# Side-chain replacements in a minibinder against a DUF2795 domain-containing protein

The target was a DUF2795 domain-containing protein from Actinomycetota.

Target sequence: MRIRFKFHDNAKPGARAEVLDGLPADAERLFPAETDPELAALYVTAVADADGAEALQHLQRSAAVEFAEPEPERRLHLPEELEGD

Starting binder sequence: QRDKKYEKKLKMMEKLFKKIQEKIKNVDDEEVREKFSKLKDILSILYEEDDGKISETFFKFYFSEFTDNAKEILELIR

Predicted starting complex, target first:
Amino acid sequence: MRIRFKFHDNAKPGARAEVLDGLPADAERLFPAETDPELAALYVTAVADADGAEALQHLQRSAAVEFAEPEPERRLHLPEELEGD
Amino acid sequence: QRDKKYEKKLKMMEKLFKKIQEKIKNVDDEEVREKFSKLKDILSILYEEDDGKISETFFKFYFSEFTDNAKEILELIR
Repeated sequence: MRIRFKFHDNAKPGARAEVLDGLPADAERLFPAETDPELAALYVTAVADADGAEALQHLQRSAAVEFAEPEPERRLHLPEELEGD
Repeated sequence: QRDKKYEKKLKMMEKLFKKIQEKIKNVDDEEVREKFSKLKDILSILYEEDDGKISETFFKFYFSEFTDNAKEILELIR
């Protein structure tokens, strides 16, 4: 299960590190070469499916985290809506 | 509140789009051009659906497609 999340632009490095330390898996920046603060604050973490709810809850409870959401599955693009009979 | 979330992500996507557009303006690679065309199409879809018809699920899908294609372009031109 992959989760995308973003720190608030003003979140201090220590607060960010504390959030990252609380995750069940490593997280990495979505755009590692970006220096723009908003883009540099975007992360992704790949956790075991069994840990997905815990990881998401941890991120969503964290004050330093602006948003956290699961990545959509590729098969969720529109075909079910078109196939609805 | 949902509109505020989408507004921020849309602004981030526009910023990323403009950065990539500048980086590729002298790049003549067909794969880069095709991926950039997808970025443009996604923004057009999301802005045309500003009357709120697009669901949260579809918005998250297009946001993910946009950022994936953007990452691929940046890897191709590094």

All structures and all statements about binding came from computed predictions, not from measurements.

## Serine 64 to arginine, glutamate 65 to tyrosine, lysine 71 to isoleucine

In the binder's third helix, Ser64 lay against target Pro72 and Lys71 against target Phe31, while Glu65 had no consistent partner. Predicted affinity fell sharply relative to the starting design, which remained the current lead. The mutant could not be placed reliably on the target, leaving the cause unclear.

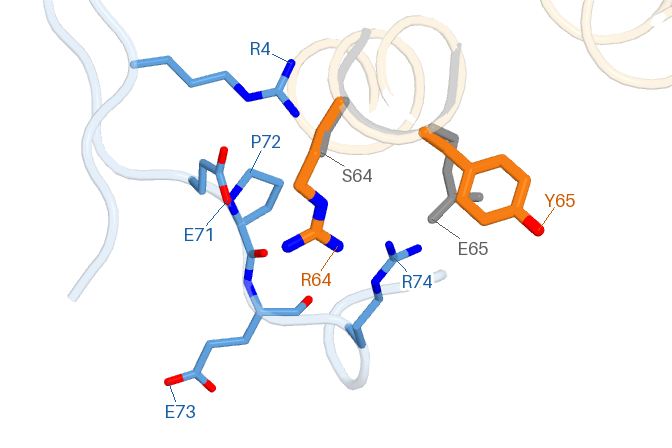
Serine 64 to arginine and glutamate 65 to tyrosine, overlaid on the earlier pose near target Arg4, Pro72 and Arg74, with old side chains gray, new ones orange and target residues blue. Dashes in these pictures mark polar contacts in a single prediction; a bond that most other predictions lack is treated as absent in the text.

## Phenylalanine 63 to leucine, glutamate 65 to leucine

Binder Phe63, also in the third helix, only grazed target Arg4 and Glu69, and Glu65 lacked a steady contact. The pair of replacements was predicted to diminish binding greatly and was dropped. No dependable pose emerged, and the sparse original contacts did not explain the loss.

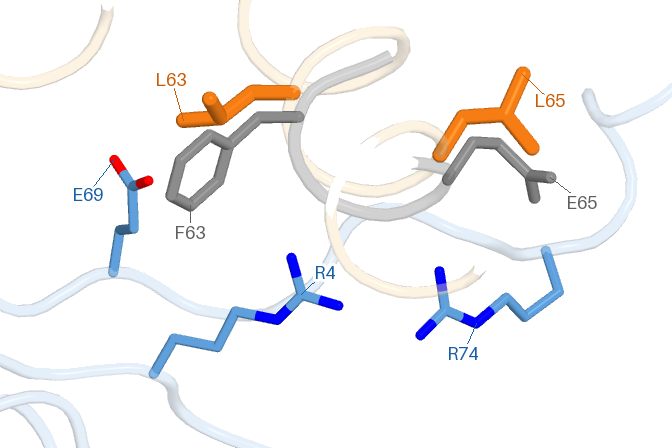
Phenylalanine 63 and glutamate 65 to leucine, near target Arg4, Glu69 and Arg74.

## Lysine 15 to histidine, threonine 67 to arginine

Lys15, in the binder's first helix, formed salt bridges with target Asp36 and Glu38. Thr67, in the third, hydrogen-bonded to target Arg4 and touched Phe31. Predicted affinity was much lower, and the current lead stood. The pose was uncertain, but histidine may have weakened the salt bridges, and arginine may have been repelled by target Arg4.

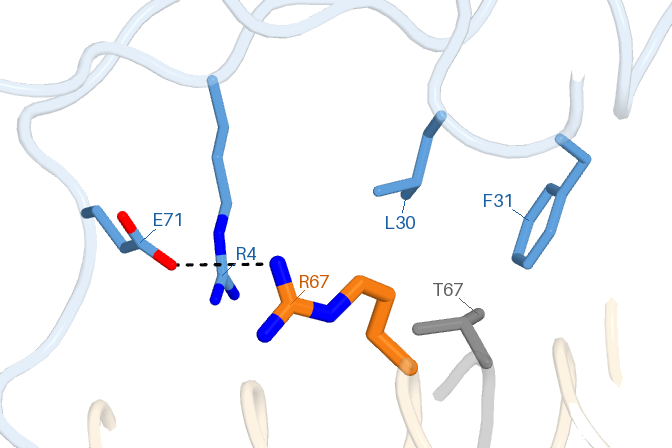
Threonine 67 to arginine, near target Arg4, Leu30 and Phe31.

## Lysine 9 to histidine, phenylalanine 58 to tryptophan, lysine 60 to arginine, serine 64 to proline

Binder Lys9 rested on target Phe67 and paired with Glu69. Binder Phe58, Lys60 and Ser64 touched target Leu78, Glu69 and Pro72, respectively. Predicted affinity was essentially unchanged, and the mutant was not adopted. His9 kept the contact with target Phe67 and hydrogen-bonded to Glu69, which also formed a salt bridge with binder Arg60. Pro64 met target Arg4 and Glu71, whereas Trp58 found no partner. Gains and losses may have cancelled.

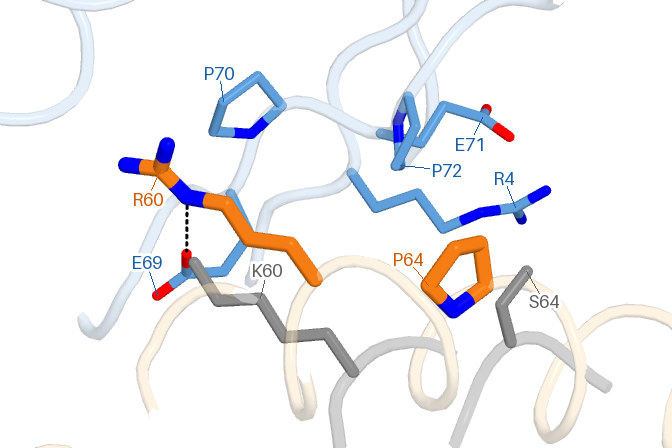
Serine 64 to proline and lysine 60 to arginine, near target Arg4, Glu69 and Glu71.

## Lysine 8 to histidine, phenylalanine 61 to lysine, threonine 67 to tyrosine, lysine 71 to tryptophan

Binder Lys8 formed a salt bridge with target Glu66, and Phe61 touched target His77. Thr67 and Lys71 both met target Phe31, with Thr67 also bonded to target Arg4. The set was predicted to be harmful and was discarded. Two large rings may have crowded target Phe31, although the model offered no trustworthy pose to confirm this.

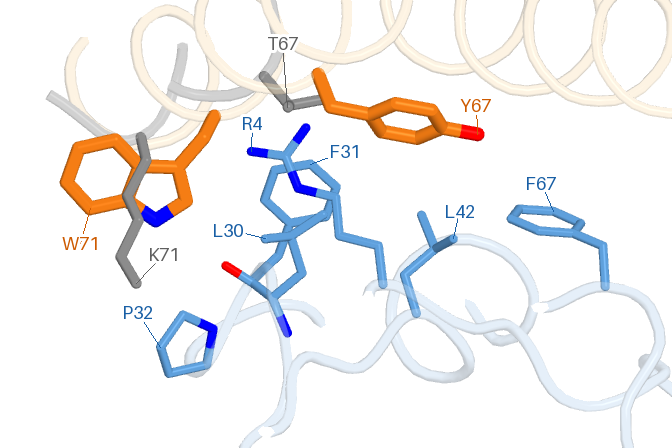
Threonine 67 to tyrosine and lysine 71 to tryptophan, around target Leu30, Phe31 and Leu42.

## Lysine 11 to arginine, threonine 67 to leucine, aspartate 68 to tyrosine

Binder Lys11 had no regular contact. Thr67 and Asp68 engaged target Arg4 through a hydrogen bond and a salt bridge, and Thr67 also touched target Phe31. Predicted affinity rose, and this mutant became the current lead. Leu67 packed against target Arg4, Leu30 and Phe31, Tyr68 lay on target Arg74, and Arg11 remained unpaired. Binder Lys71 gained a hydrogen bond to the backbone of target Leu30. Better nonpolar packing probably outweighed the lost polar bonds, though no replacement was tested alone.

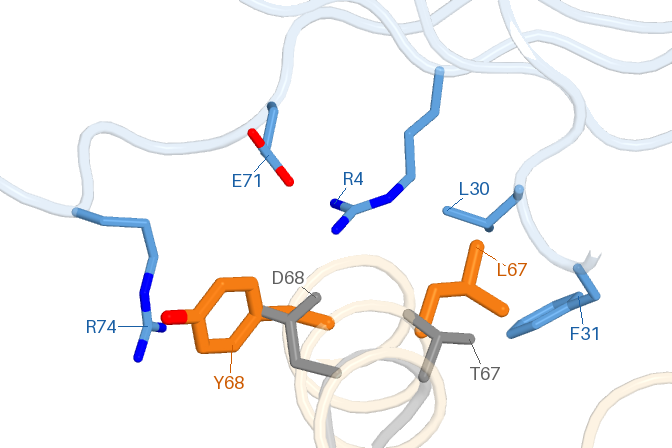
Threonine 67 to leucine and aspartate 68 to tyrosine, near target Arg4, Leu30, Phe31 and Arg74.

## Lysine 8 to arginine, phenylalanine 63 to valine

Binder Lys8 paired with target Glu66 but sat near the like-charged target Lys6. Phe63 now rested on target Phe67. Predicted affinity decreased, so neither replacement was kept. Arg8 retained both the salt bridge and the unfavorable neighbor, Val63 merely brushed target Arg4, and binder Met12 lost target Leu39. The reduced hydrophobic contact was a plausible cause.

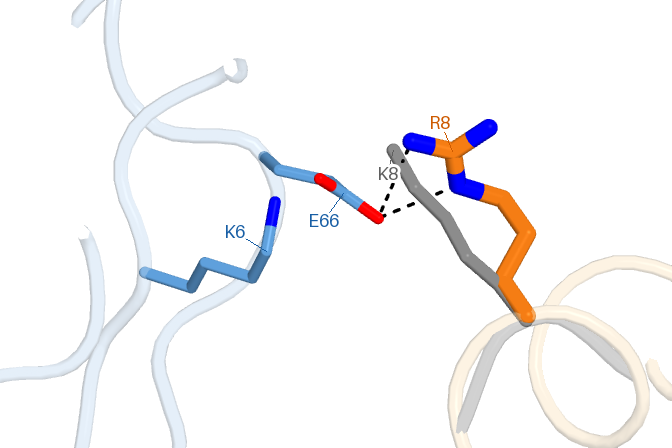
Lysine 8 to arginine beside target Lys6 and Glu66, with the old binder overlaid on the new pose.

## Lysine 8 to threonine

Binder Lys8 lay between the opposite charges of target Glu66 and Lys6. Its replacement was predicted to boost binding and entered the current lead. Thr8 packed against both residues and hydrogen-bonded to Glu66. Elsewhere, binder Leu67 reached target Leu42, while Ser64 lost a backbone hydrogen bond with target Arg4. The small, neutral side chain probably relieved repulsion while preserving a polar link.

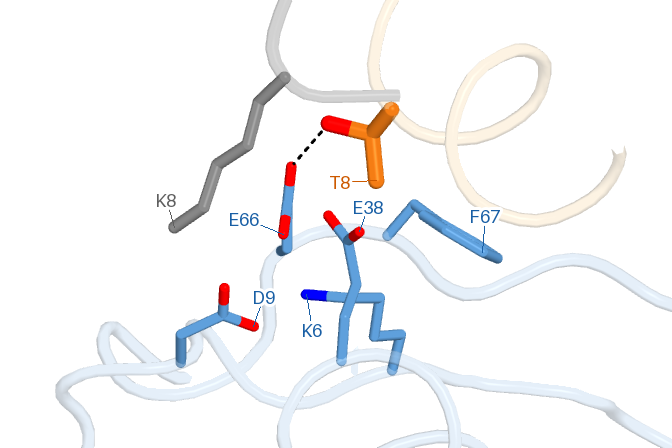
Lysine 8 to threonine, near target Lys6 and Glu66.

## Lysine 60 to methionine, phenylalanine 61 to tyrosine, tyrosine 68 to glycine

Binder Lys60 formed a salt bridge with target Glu69, Phe61 skimmed target Pro72 and Arg74, and Tyr68 packed on that arginine. A large fall in predicted affinity left the current lead in place. Met60 still touched target Glu69 and Tyr61 reached target Pro79, but Gly68 contacted nothing. Binder Thr8 lost its packing, and Glu65 its salt bridge to target Arg74. Glycine, which removed a ring and tends to destabilize helices, was a likely contributor.

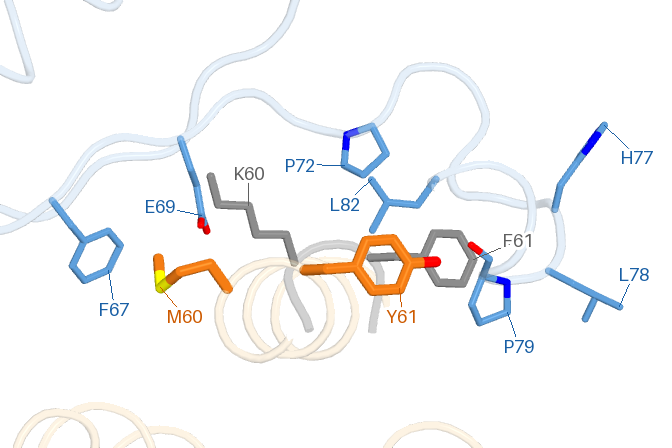
Phenylalanine 61 to tyrosine and lysine 60 to methionine, near target Glu69, Pro72 and Pro79.

## Threonine 8 to isoleucine, leucine 16 to isoleucine, phenylalanine 58 to aspartate

Binder Thr8 touched target Lys6 and hydrogen-bonded to Glu66, Leu16 packed on target Phe31 and Leu39, and Phe58 had no stable partner. The mutant had lower predicted affinity and was set aside. Ile8 only packed on target Glu66, Ile16 kept the leucine's partners, and Asp58 was unengaged. Binder Tyr68 gained a hydrogen bond to target Glu71, but Met12 lost target Leu39 and Glu65 lost target Arg74. The missing hydroxyl at position 8 may have contributed.

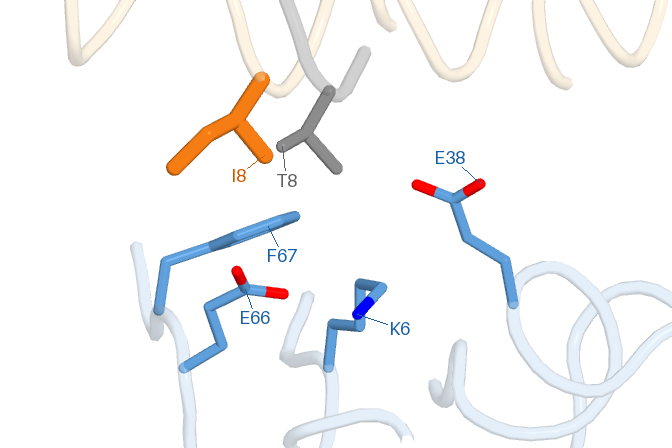
Threonine 8 to isoleucine, near target Lys6 and Glu66.

## Lysine 9 to methionine, lysine 15 to methionine, phenylalanine 58 to glutamate, phenylalanine 61 to tyrosine

Binder Lys9 paired with target Glu69, and Lys15 with target Asp36 and Glu38. Phe58 was free, and Phe61 lightly touched target Pro72 and Arg74. Predicted affinity fell, and the current lead was retained. Met9 packed on target Phe67 and Met15 on target Asp36 and Glu38, but the salt bridges were gone, which probably explained the decline. Glu58 made no steady contact, Tyr61 met target Leu76, and Tyr68 bonded to target Glu71.

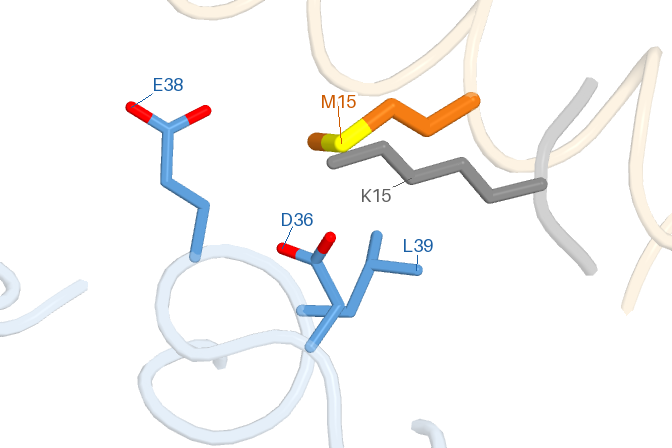
Lysine 15 to methionine, near target Asp36, Glu38 and Leu39.

## Leucine 16 to lysine, tyrosine 62 to phenylalanine, phenylalanine 63 to histidine

Binder Leu16 sat on target Phe31 and Leu39, Phe63 sat on target Arg4 and Phe67, and Tyr62 had no lasting contact. This combination was predicted to be very harmful and was rejected. Its placement was unresolved, but putting charged or polar groups against these largely hydrophobic surfaces was probably costly.

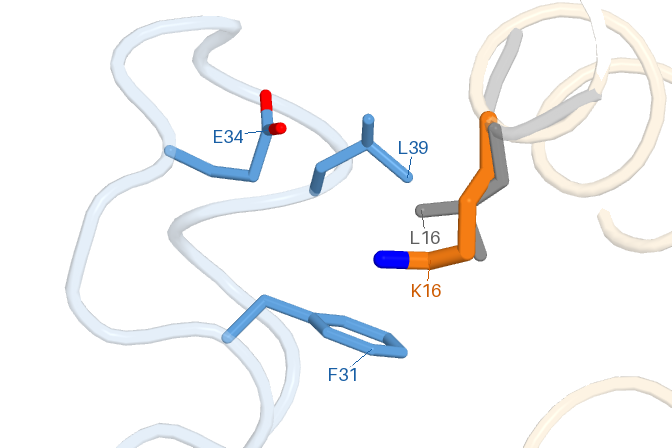
Leucine 16 to lysine, overlaid on the earlier pose near target Phe31, Glu34 and Leu39.

## Lysine 9 to threonine, arginine 11 to histidine, methionine 12 to leucine, leucine 67 to isoleucine

Binder Lys9 contacted target Phe67 and Glu69, and Arg11 now paired with target Glu38. Met12 packed among target Lys6, Glu38, Leu39 and Leu42, and Leu67 among target Arg4, Leu30, Phe31 and Leu42. Predicted affinity decreased steeply, and nothing was carried forward. The pose shifted, and binder Thr8 lost its contacts. Leu12 kept the methionine's partners and His11 hydrogen-bonded to target Glu38, but Thr9 scarcely reached target Phe67 and Ile67 retained only target Leu30 and Phe31. Lost salt bridges and looser packing may both have mattered.

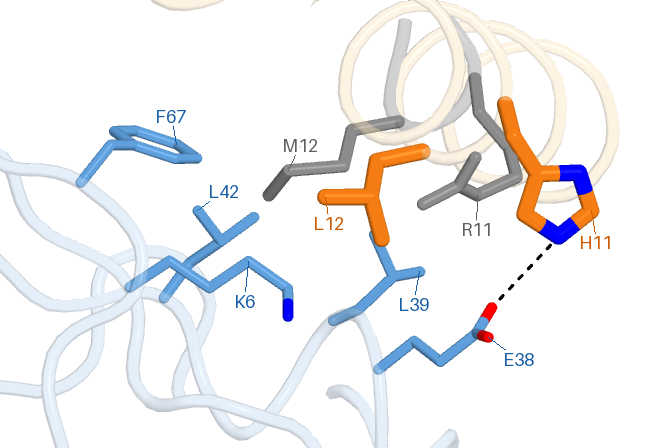
Methionine 12 to leucine and arginine 11 to histidine, near target Lys6, Glu38, Leu39 and Leu42.

## Lysine 60 to serine

Binder Lys60 lay against target Glu69 and formed a salt bridge with it. The replacement was predicted to be harmless but offered no advantage, so the current lead kept lysine. Ser60 made only a glancing contact with target Arg4, suggesting that this salt bridge had contributed little.

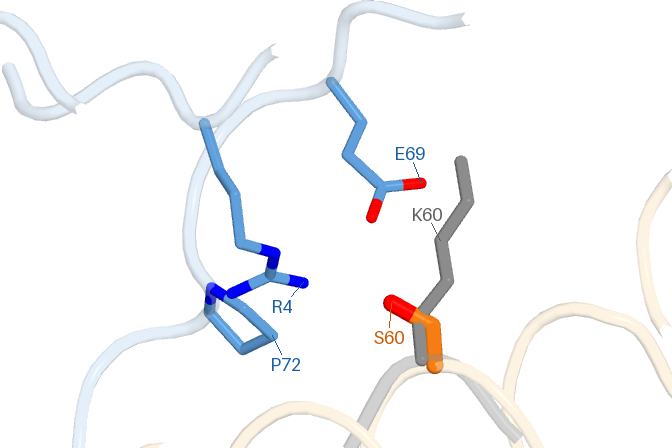
Lysine 60 to serine, near target Arg4, Glu69 and Pro72.

## Leucine 16 to isoleucine

Binder Leu16 packed against target Phe31 and Leu39. With this single replacement, predicted affinity was far lower, and leucine was retained. Ile16 touched the same residues, but binder Thr8, Lys15 and Leu67 lost packing against target Lys6, Asp36 and Leu42, respectively. Branching nearer the backbone may have altered how the helix sat, loosening contacts elsewhere.

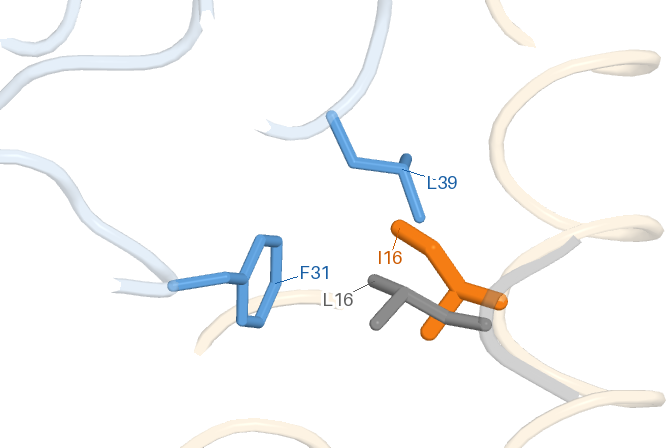
Leucine 16 to isoleucine, against target Phe31 and Leu39.

## Lysine 5 to isoleucine, phenylalanine 61 to tyrosine

Lys5, early in the binder's first helix, had no steady partner, and Phe61 only brushed target Pro72 and Arg74. Predicted affinity increased, and both replacements joined the current lead. Ile5 packed on target Phe67, while Tyr61 grazed target Pro72 and Glu73. The added hydrophobic contact was the likelier reason, although the two effects were not separated.

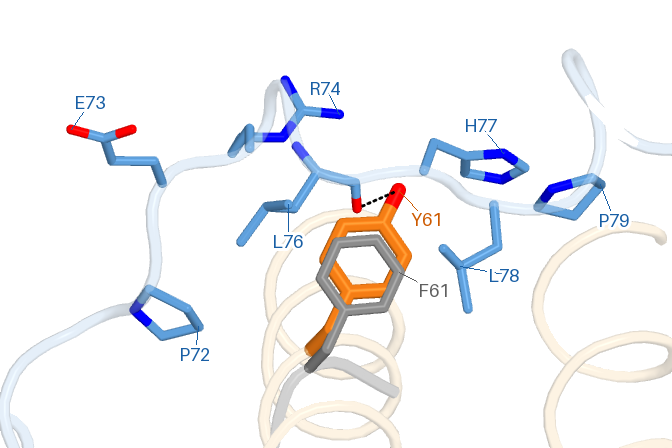
Phenylalanine 61 to tyrosine, near target Pro72, Glu73 and Arg74.

## Alanine 70 to serine, lysine 71 to arginine

Binder Ala70 touched target Phe31, and Lys71 lay on target Leu30 and hydrogen-bonded to its backbone. Predicted affinity held about level, and the current lead was unchanged. Ser70 and Arg71 preserved these contacts, with Arg71 also reaching target Phe31. The replacements were apparently conservative enough to fill the same roles.

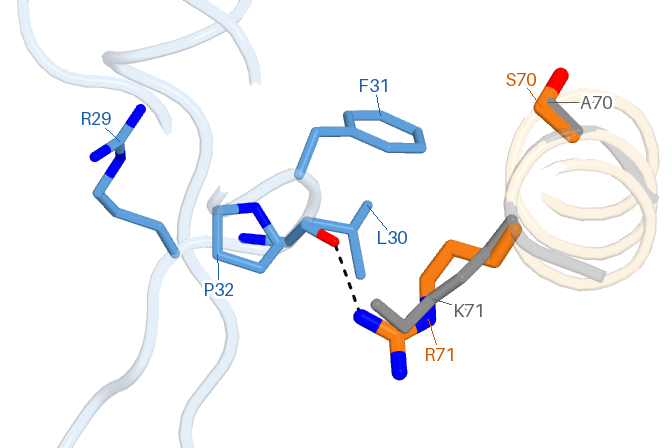
Lysine 71 to arginine and alanine 70 to serine, near target Leu30 and Phe31.

## Lysine 9 to glutamine, phenylalanine 58 to glutamate, lysine 60 to serine, glutamate 72 to aspartate

Binder Lys9 rested on target Phe67 and paired with Glu69, which binder Lys60 also touched. Phe58 lay on target Leu78 in this pose, and Glu72 was unengaged. Together the replacements were predicted to be helpful, and the mutant became the current lead. Gln9 kept target Phe67 and hydrogen-bonded to Glu69, Ser60 hydrogen-bonded to target Arg4, and Glu58 and Asp72 had no steady contacts.

Binder Phe63 gained packing on target Arg4, and Tyr68 gained target Leu30 and a hydrogen bond to target Arg2. Binder Arg11 and Leu67 lost packing on target Glu38 and Arg4, respectively. The new hydrogen bonds may have helped, but Ser60 alone had been neutral earlier, so any benefit from it probably depended on the other replacements.

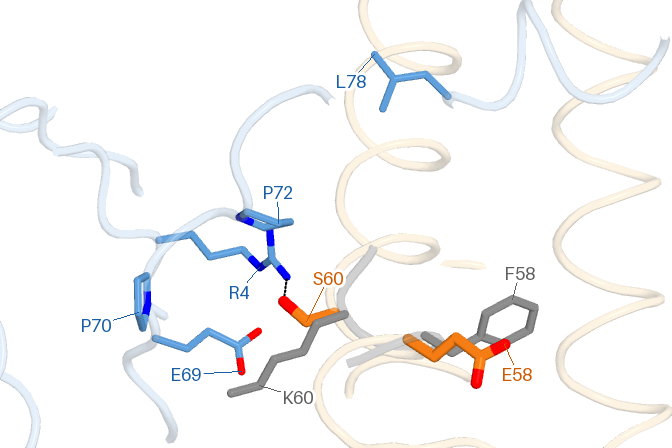
Lysine 60 to serine and phenylalanine 58 to glutamate, near target Arg4, Glu69 and Leu78.

## Final design and interface preferences

That last mutant was the best design overall, with a confidently modelled interface and far higher predicted affinity than the start.

Final binder sequence: QRDKIYETQLRMMEKLFKKIQEKIKNVDDEEVREKFSKLKDILSILYEEDDGKISETEFSYYFSEFLYNAKDILELIR

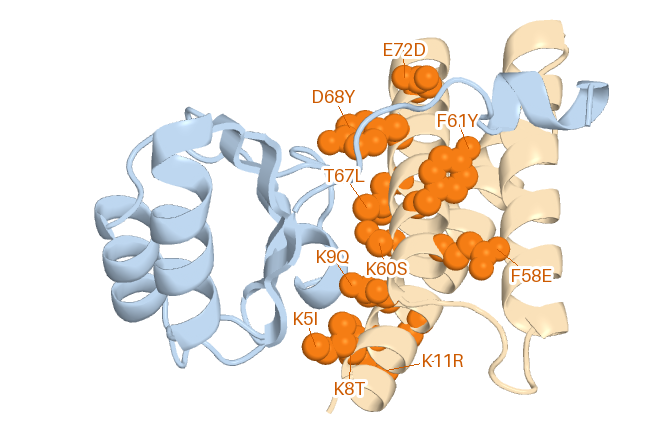
The final complex, with the target pale blue, the binder pale orange and side chains that differ from the start as orange spheres.

The predictions favored well-fitted hydrophobic side chains on the target surface formed by Leu30, Phe31, Leu39, Leu42 and Phe67. Binder Ile5, Met12, Leu16, Phe63 and Leu67 supplied them. Shape mattered at position 16, where even isoleucine was strongly disfavored. Every mutant that replaced Phe63 also had lower predicted affinity, though always with other replacements present.

Around this patch, the predictions favored polar groups matched to their neighbors. Binder Arg11, Lys15 and Lys19 paired with the acidic stretch of target Glu34, Asp36 and Glu38. Position 8 suited a small, neutral hydrogen-bonding residue between target Lys6 and Glu66. Binder Gln9 bonded to target Glu69, Ser60 and Ser64 to target Arg4, and Tyr68 to target Arg2 and Glu71. Lysine or arginine at position 71 could bond to the backbone of target Leu30.

The predictions argued most directly against lysine at binder position 8 and isoleucine at 16. Less certainly, since these came in combinations, they disfavored removing the charge at 15, a charge at 16, arginine, tyrosine or isoleucine at 67, and glycine at 68.